Engineer: The target is a COX assembly mitochondrial protein from Lipomycetaceae: MREVDRRPVPLWMLSPKDEGEINNRHGKFAREKCKDILTAFTECNRGRLLSTGWACRKQKDDMMECMLHYMQPEFREQIANEFLEEKKQLVLKARQENAELQKRAQGI

The starting binder is a nanobody: QVQLQESGGGLVQPGGSLRLSCAASGFTFSEYDMSWVRQAPGEGREWVSGINYGGGKAYYARSVKGRFTIARDNVKNTLYLLMDSLKSDDTAVYYCARFRPFSVHGGFYDHWGQGTQVTVSS

Here is the predicted structure of the unmutated complex.
């Protein structure tokens, strides 16, 4: 018999800082997926003195549609799961490093 | 100064209906795309619905499509969310948010309302 000696980091422990990082990653993900459309909108505005709704309306509508596609909760959930796995691996690595330091202190 | 103020939340039974409102001031409301975003206790913020600046295109998360309707009144500077067939999973604080696709902080929005509580419980 071998019980896994696990004290897992609680996966539901998302701080407000963690939620902010997930939101930032989600925004970056969406902007990367929509970068060609965002560039088209930026280029439309660059050629004009004012960014009016009708002047670049098509580009703005295309941008909105692309960005809203990636705002579906499934994409945020994917980003959050990847973040939590990274956090879990960092905690496990830190535990391993602490255990190595304890071994050194007790008798290299 | 941009202000968004939600109202219309409350306690309802499953299958019930609510209408949320968001009064906007301090900016030209008709030039901005808007969203409803919700947050259940202990969870992250979840996008619910969005509407383009003119009101001609509306978008919904899969979990609410067919049950919720987003609308806007650009004369009254008000955003609405009509919620039908409410479920316990819809229990959350609902926020009105102004869409900003170029923000590198805070995701997709630059301004939020204070939120209004919706509780679906038997």
């Amino acid at each position: 018999m071998r019980e896994v000696d696990r004290r897992p980091v609680p996966l539901w422990m998302l701080s407000p800082k963690d939620e902010g990082e997930i939101n930032n990653r989600h925004g970056k993900f969406a902007r990367e997926k929509c970068k060609d459309i965002l560039t088209a909108f930026t280029e439309c505005n660059r050629g004009r003195l004012l960014s009016t709704g009708w002047a670049c309306r098509k580009q703005k509508d295309d941008m909105m549609e692309c960005m809203l596609h990636y705002m579906q909760p499934e994409f945020r959930e994917q980003i959050a799961n990847e973040f939590l796995e990274e956090k879990k691996q960092l905690v496990l690595k830190a535990r391993q490093e602490n255990a190595e330091l304890q071994k050194r202190a007790q008798g290299i | 100064q941009v202000q968004l103020q939600e109202s219309g939340g409350g306690l309802v039974q499953p299958g019930g209906s609510l209408r949320l409102s968001c009064a906007a001031s301090g900016f030209t409301f008709s030039e901005y795309d808007m969203s409803w975003v919700r947050q259940a206790p202990g969870e992250g913020r979840e996008w619910v619905s969005g509407i383009n600046y003119g009101g001609g295109k509306a978008y919904y998360a899969r979990s609410v499509k067919g049950r919720f309707t987003i609308a806007r009144d650009n004369v009254k500077n008000t955003l609405y969310l009509l919620m039908d067939s409410l479920k316990s999973d819809d229990t959350a604080v609902y926020y009105c948010a102004r869409f900003r696709p170029f923000s590198v902080h805070g995701g997709f929005y630059d301004h939020w309302g204070q939120g209004t509580q919706v509780t679906v419980s038997s």

Where does it sit?

Analyst: Against a mostly helical surface, where target M63, M64, M67, L68 and M71 form a hydrophobic patch, with R31, R57 and K60 nearby. Binder CDR3 covers much of the patch, helped by CDR1, CDR2 and framework W47. Numbering is sequential along each chain, not an antibody scheme. All structures and binding effects here are computed, not measured, and may be mistaken.

Engineer: Does D33→R in the binder cost us any binding?

Analyst: Yes, predicted binding drops. D33 in CDR1 rests against target M64, and the mutant has no reliable pose. A long, positive side chain may fit poorly so near target K60.

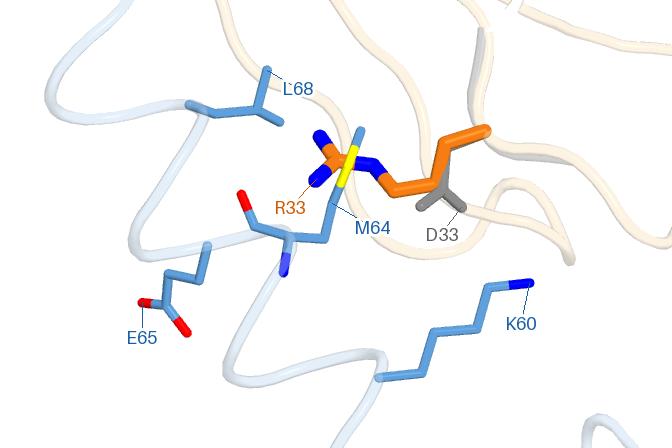
D33→R laid onto the earlier pose near target K60, M64, E65 and L68, with the old side chain gray, the new one orange and target residues blue. The close-ups each come from a single predicted structure, whose polar contacts are dashed; only those that persist from model to model count as bonds in the text.

Engineer: Would ordering Y53→D, F102→R and G106→S together give me a better binder?

Analyst: No, a worse one is predicted. Binder Y53 hydrogen-bonds to target R57, F102 lies against target L38, F41 and M63, and the G106 backbone bonds to target N24. The mutant cannot be placed confidently. Arginine may suit that oily patch poorly, but no change is isolated.

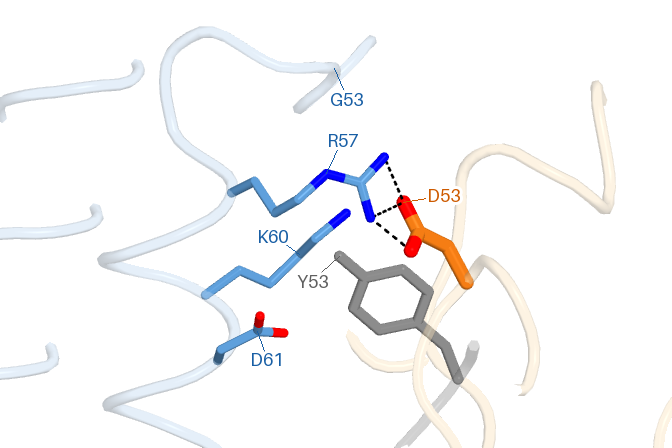
Y53→D with target G53, R57, K60 and D61.

Engineer: Would Y59→E be preferred over the current lead?

Analyst: No, the starting design is expected to bind better. Y59 in CDR2 leans on target E65 and L68. The mutant's pose is uncertain, but glutamate plausibly gives up ring packing and repels E65.

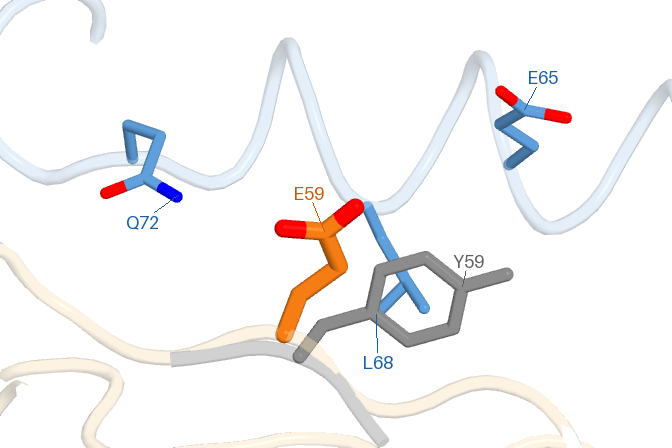
Y59→E with target E65, L68 and Q72.

Engineer: Rank Y109→F against the current lead. Which binds more strongly?

Analyst: The mutant is predicted stronger and becomes the current lead. Either ring at this CDR3 position meets target M71, and dropping the hydroxyl may suit that nonpolar neighbor. Elsewhere, binder N52 gains a hydrogen bond to target D61, while binder W47 and F99 lose contact with target Q72 and M71, respectively.

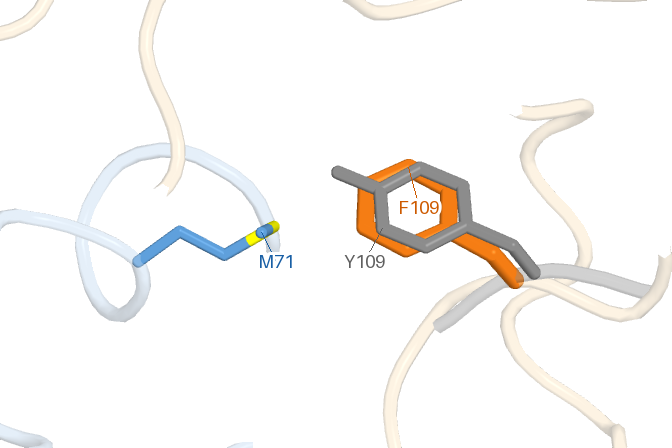
Y109→F beside target M71.

Engineer: Is there a binding cost to H105→G?

Analyst: No, modelled binding holds. H105 in CDR3 has no steady partner, and glycine only grazes target N24. With no gain, the change is not kept.

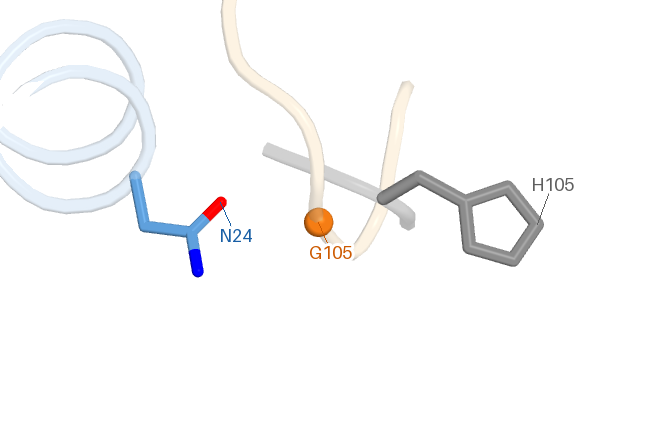
H105→G beside target N24.

Engineer: Would G106→N give me a better binder than I have now?

Analyst: No, an equivalent one by prediction. Both residues merely brush target N24 from CDR3, so the amide seems to add little. Glycine stays.

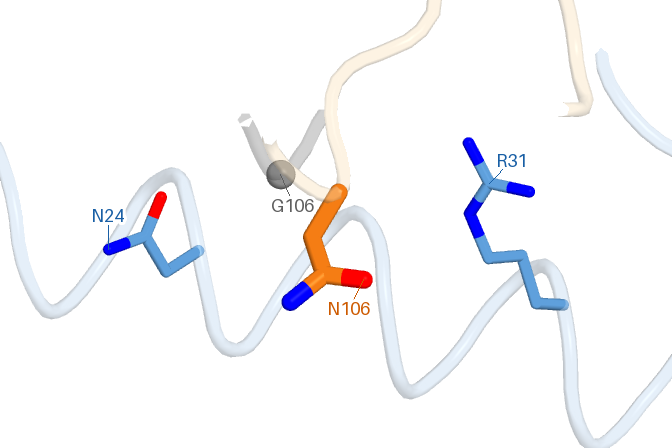
G106→N with target N24 and R31.

Engineer: Would you prefer D33→P for engaging the target?

Analyst: No, the current lead is predicted to bind far better. Binder D33 contacts target M64, whereas the mutant has no dependable pose. Proline restricts the backbone and removes its amide hydrogen, which may distort CDR1. Since arginine also fares poorly, aspartate itself may matter.

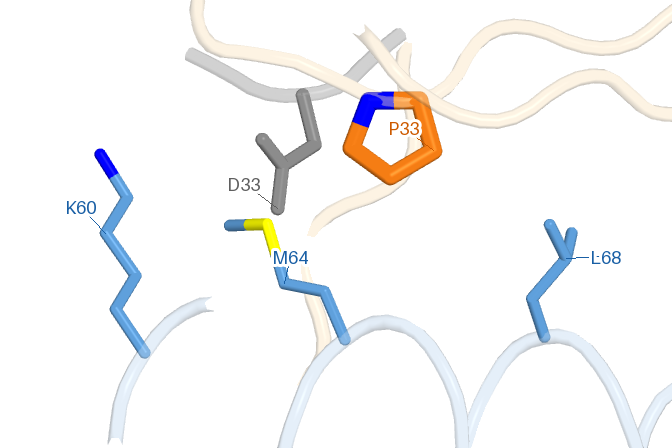
D33→P with target K60, M64 and L68.

Engineer: Which binds more strongly, F99→V or the current lead?

Analyst: The current lead, as computed. F99 in CDR3 spans target M64, M67 and L68, while valine reaches only M71. Binder N52, Y59 and P101 also lose contacts, though W47 and G106 gain some. Valine is probably too small to cover this patch.

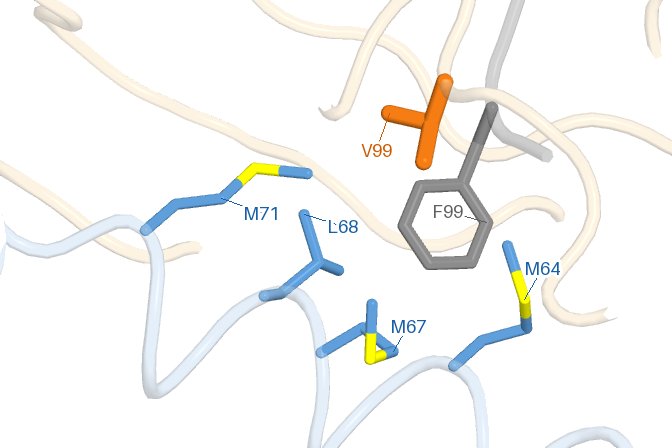
F99→V with target M64, M67, L68 and M71.

Engineer: Do E31→G, D33→P and I51→E together cost us anything?

Analyst: Yes, a large loss of binding is predicted. The binder's E31 backbone bonds to target K60, while D33 rests on target M64 and I51 skims it. No trustworthy pose emerges for the mutant. D33→P is very damaging alone and could explain this without the others.

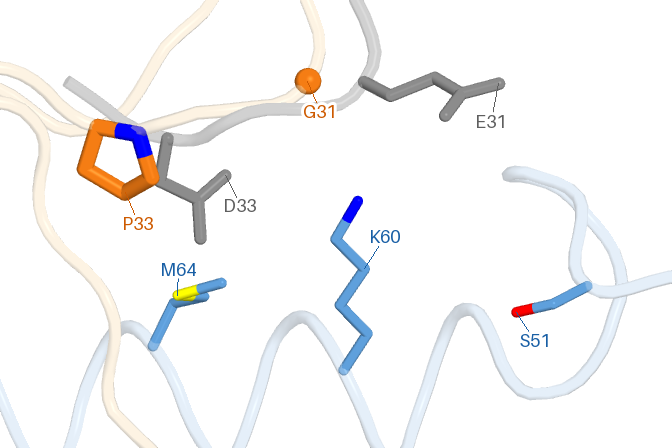
E31→G and D33→P with target S51, K60 and M64.

Engineer: Would ordering P101→I, S103→W and F108→Y get me a better binder?

Analyst: No, expect a worse one. Within CDR3, P101 sits against target M63 and M67, but isoleucine makes only glancing contacts. Tryptophan takes over those methionines, where serine only grazes target R31. Y108 adds a hydrogen bond to the target M67 backbone but loses the contacts F108 has with target H26 and G27. Binder F99 and F102 also lose some packing, so the added bulk may rearrange the loop.

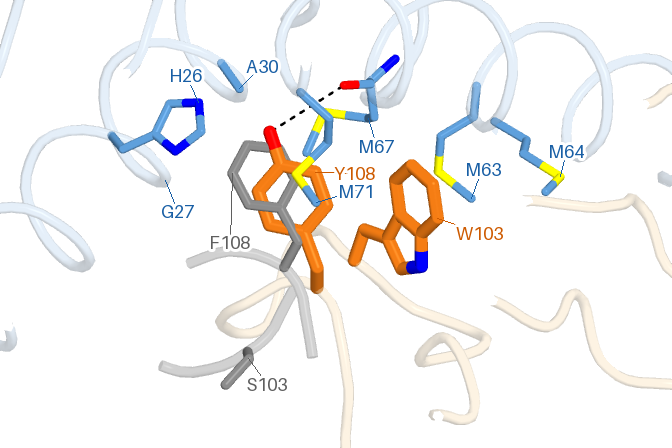
F108→Y and S103→W with target H26, G27, A30, M63, M67 and M71.

Engineer: Is K57→N preferable to the current lead?

Analyst: No, neither is predicted to bind better. In CDR2, lysine lies against target D61 and asparagine hydrogen-bonds to it, apparently an even trade. Lysine stays.

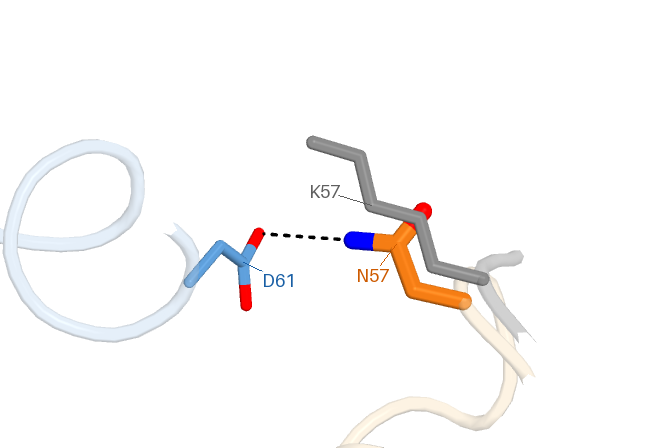
K57→N beside target D61.

Engineer: How does a mutant with S35→Y, P101→I and G107→D rank?

Analyst: The current lead is modelled as far stronger. Binder S35 just reaches target L68, P101 meets target M63 and M67, and the G107 backbone bonds to target R31. The mutant has no settled pose. Crowding by tyrosine or loss of glycine's flexibility could contribute, but the effects cannot be separated.

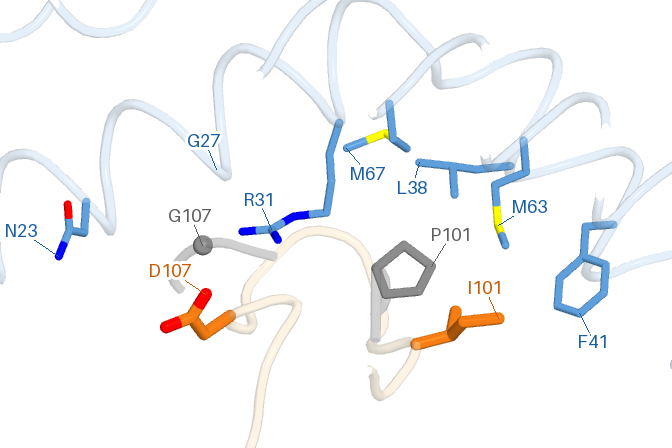
P101→I and G107→D with target residues including G27, R31, M63 and M67.

Engineer: Do we give up any binding with I51→V?

Analyst: No, binding is expected to hold. Either side chain in CDR2 only skims target M64, so a methyl group seems to matter little. The current lead stands.

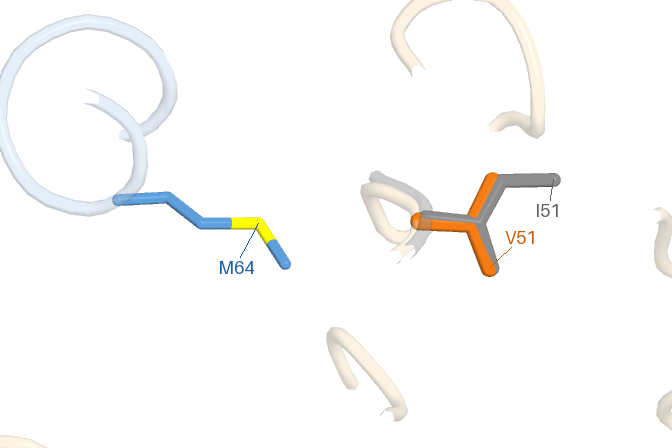
I51→V beside target M64.

Engineer: Would I get a better binder with F102→M, S103→D and F108→T?

Analyst: No, the prediction is a much worse one. Binder F102 covers target L38, F41 and M63, S103 brushes target R31, and F108 bridges target H26, G27 and A30 to M67 and M71. The mutant's placement is unresolved. Removing both rings probably strips away much of the hydrophobic fit, though no single change can be blamed.

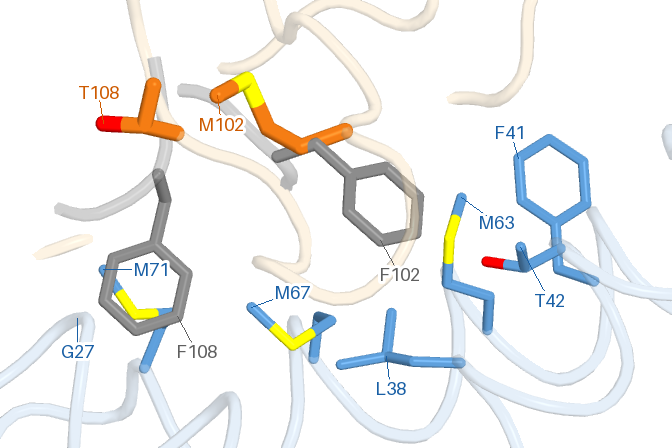
F108→T and F102→M with target G27, L38, F41, M63, M67 and M71.

Engineer: Would I51→L, P101→D and H105→Q be preferred over the current lead?

Analyst: Yes, this mutant is predicted to bind better, and all three changes carry forward. L51 loses isoleucine's faint touch on target M64. D101 gives up proline's packing on target M63 and M67, and both it and Q105, at a previously idle position, lightly touch target R31.

Elsewhere, binder D33 gains a salt bridge to target K60, and the F102 backbone bonds to target R31. Against that, binder R100 comes close to the like-charged R31, and binder E31, N52 and F99 lose contacts with target K60, D61 and M67, respectively. The benefit may come from this resettling of the loops, and it belongs to the set as a whole.

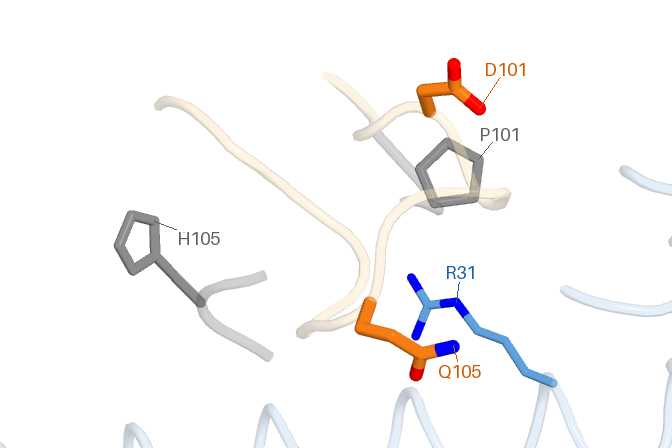
P101→D and H105→Q near target R31, with the old binder laid onto the new pose.

Engineer: Rank F108→L against the current lead.

Analyst: The current lead is computed to bind far more strongly. Leucine keeps target H26, G27 and M71 but loses A30 and M67. Hydrophobicity alone seems insufficient, and the broad ring is probably needed to fill the space between the helices.

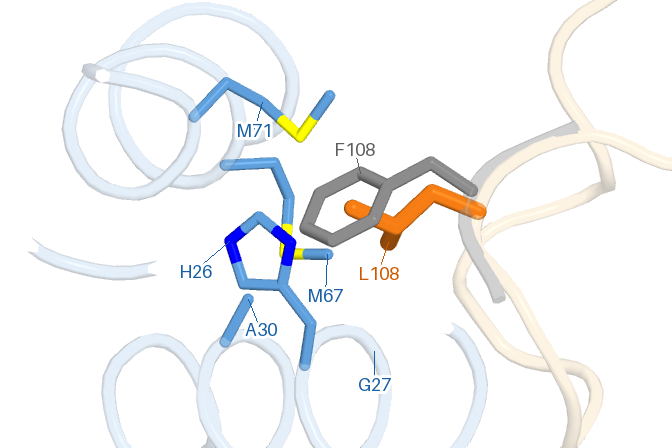
F108→L with target H26, G27, A30, M67 and M71.

Engineer: Does Y53→D on its own cost us binding?

Analyst: No, it gains predicted binding and joins the current lead. Tyrosine here rests on target K60, whereas aspartate forms salt bridges with both R57 and K60, a likely source of the gain. The earlier loss with Y53→D may therefore reflect its companions, F102→R and G106→S, or the different background.

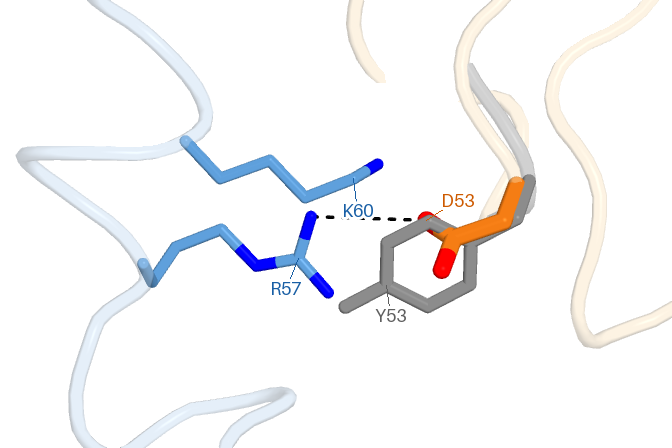
Y53→D with target R57 and K60.

Engineer: Would ordering N52→Y, K57→Q and Y59→W improve on what I have?

Analyst: No, it is predicted to be a worse binder. In CDR2, Y52 replaces light contacts with packing on target R57, K60 and M64 and hydrogen bonds to D61. W59 keeps target M64 and L68 and hydrogen-bonds to E65, and binder E46 gains contact with target P73. But Q57 lets go of target D61, and binder D53 loses its salt bridges, which may outweigh those additions.

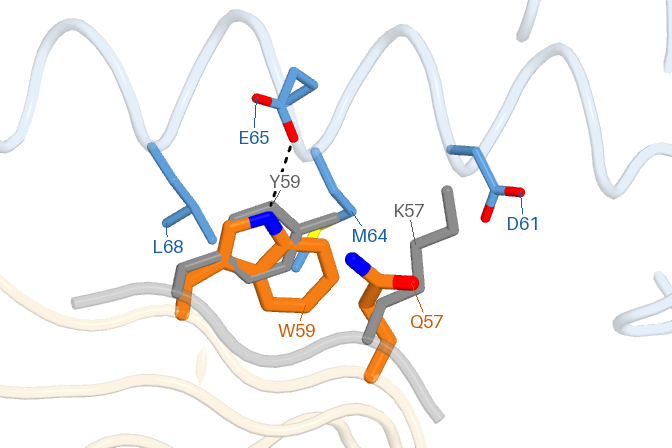
Y59→W and K57→Q with target D61, M64, E65 and L68.

Engineer: Which design comes out best overall?

Analyst: The one carrying I51→L, Y53→D, P101→D, H105→Q and Y109→F. It is predicted to bind far better than the start, with moderate confidence in the modelled interface. Its sequence is: QVQLQESGGGLVQPGGSLRLSCAASGFTFSEYDMSWVRQAPGEGREWVSGLNDGGGKAYYARSVKGRFTIARDNVKNTLYLLMDSLKSDDTAVYYCARFRDFSVQGGFFDHWGQGTQVTVSS

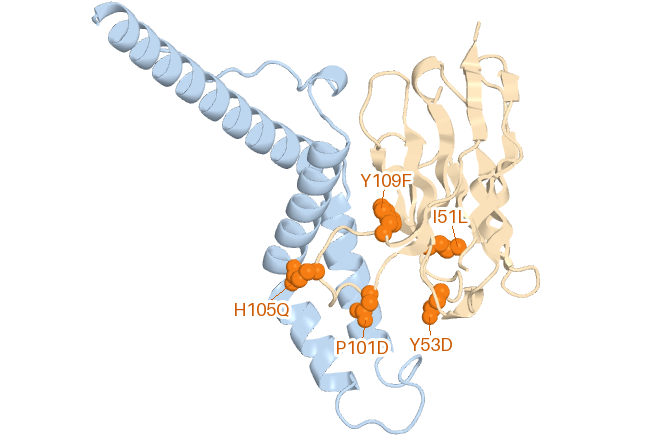
The whole final complex, with the target pale blue, the binder pale orange and side chains that differ from the start as orange spheres.

Engineer: What does this target want from a binder?

Analyst: The predictions favor aromatic rings over its methionine-rich patch. Phenylalanine at binder 108 is the clearest case, and single changes also support F99, Y59 and F109. Binder F102 and W47 add to that cover.

Around the patch, they favor matched charges and backbone hydrogen bonds. Binder D33 and D53 pair with target K60, and D53 also with R57. Binder R62 pairs with target E74, the backbones of binder Y60 and R62 hold target Q72, and the CDR3 backbone at F102, V104, G106 and G107 holds target R31. Binder positions 51, 57, 105 and 106 tolerate the single changes tried.

They disfavor arginine or proline at binder 33, glutamate at 59, and smaller side chains at 99 or 108. Extra bulk in CDR2 also looks unhelpful when it comes at the expense of the D53 salt bridges.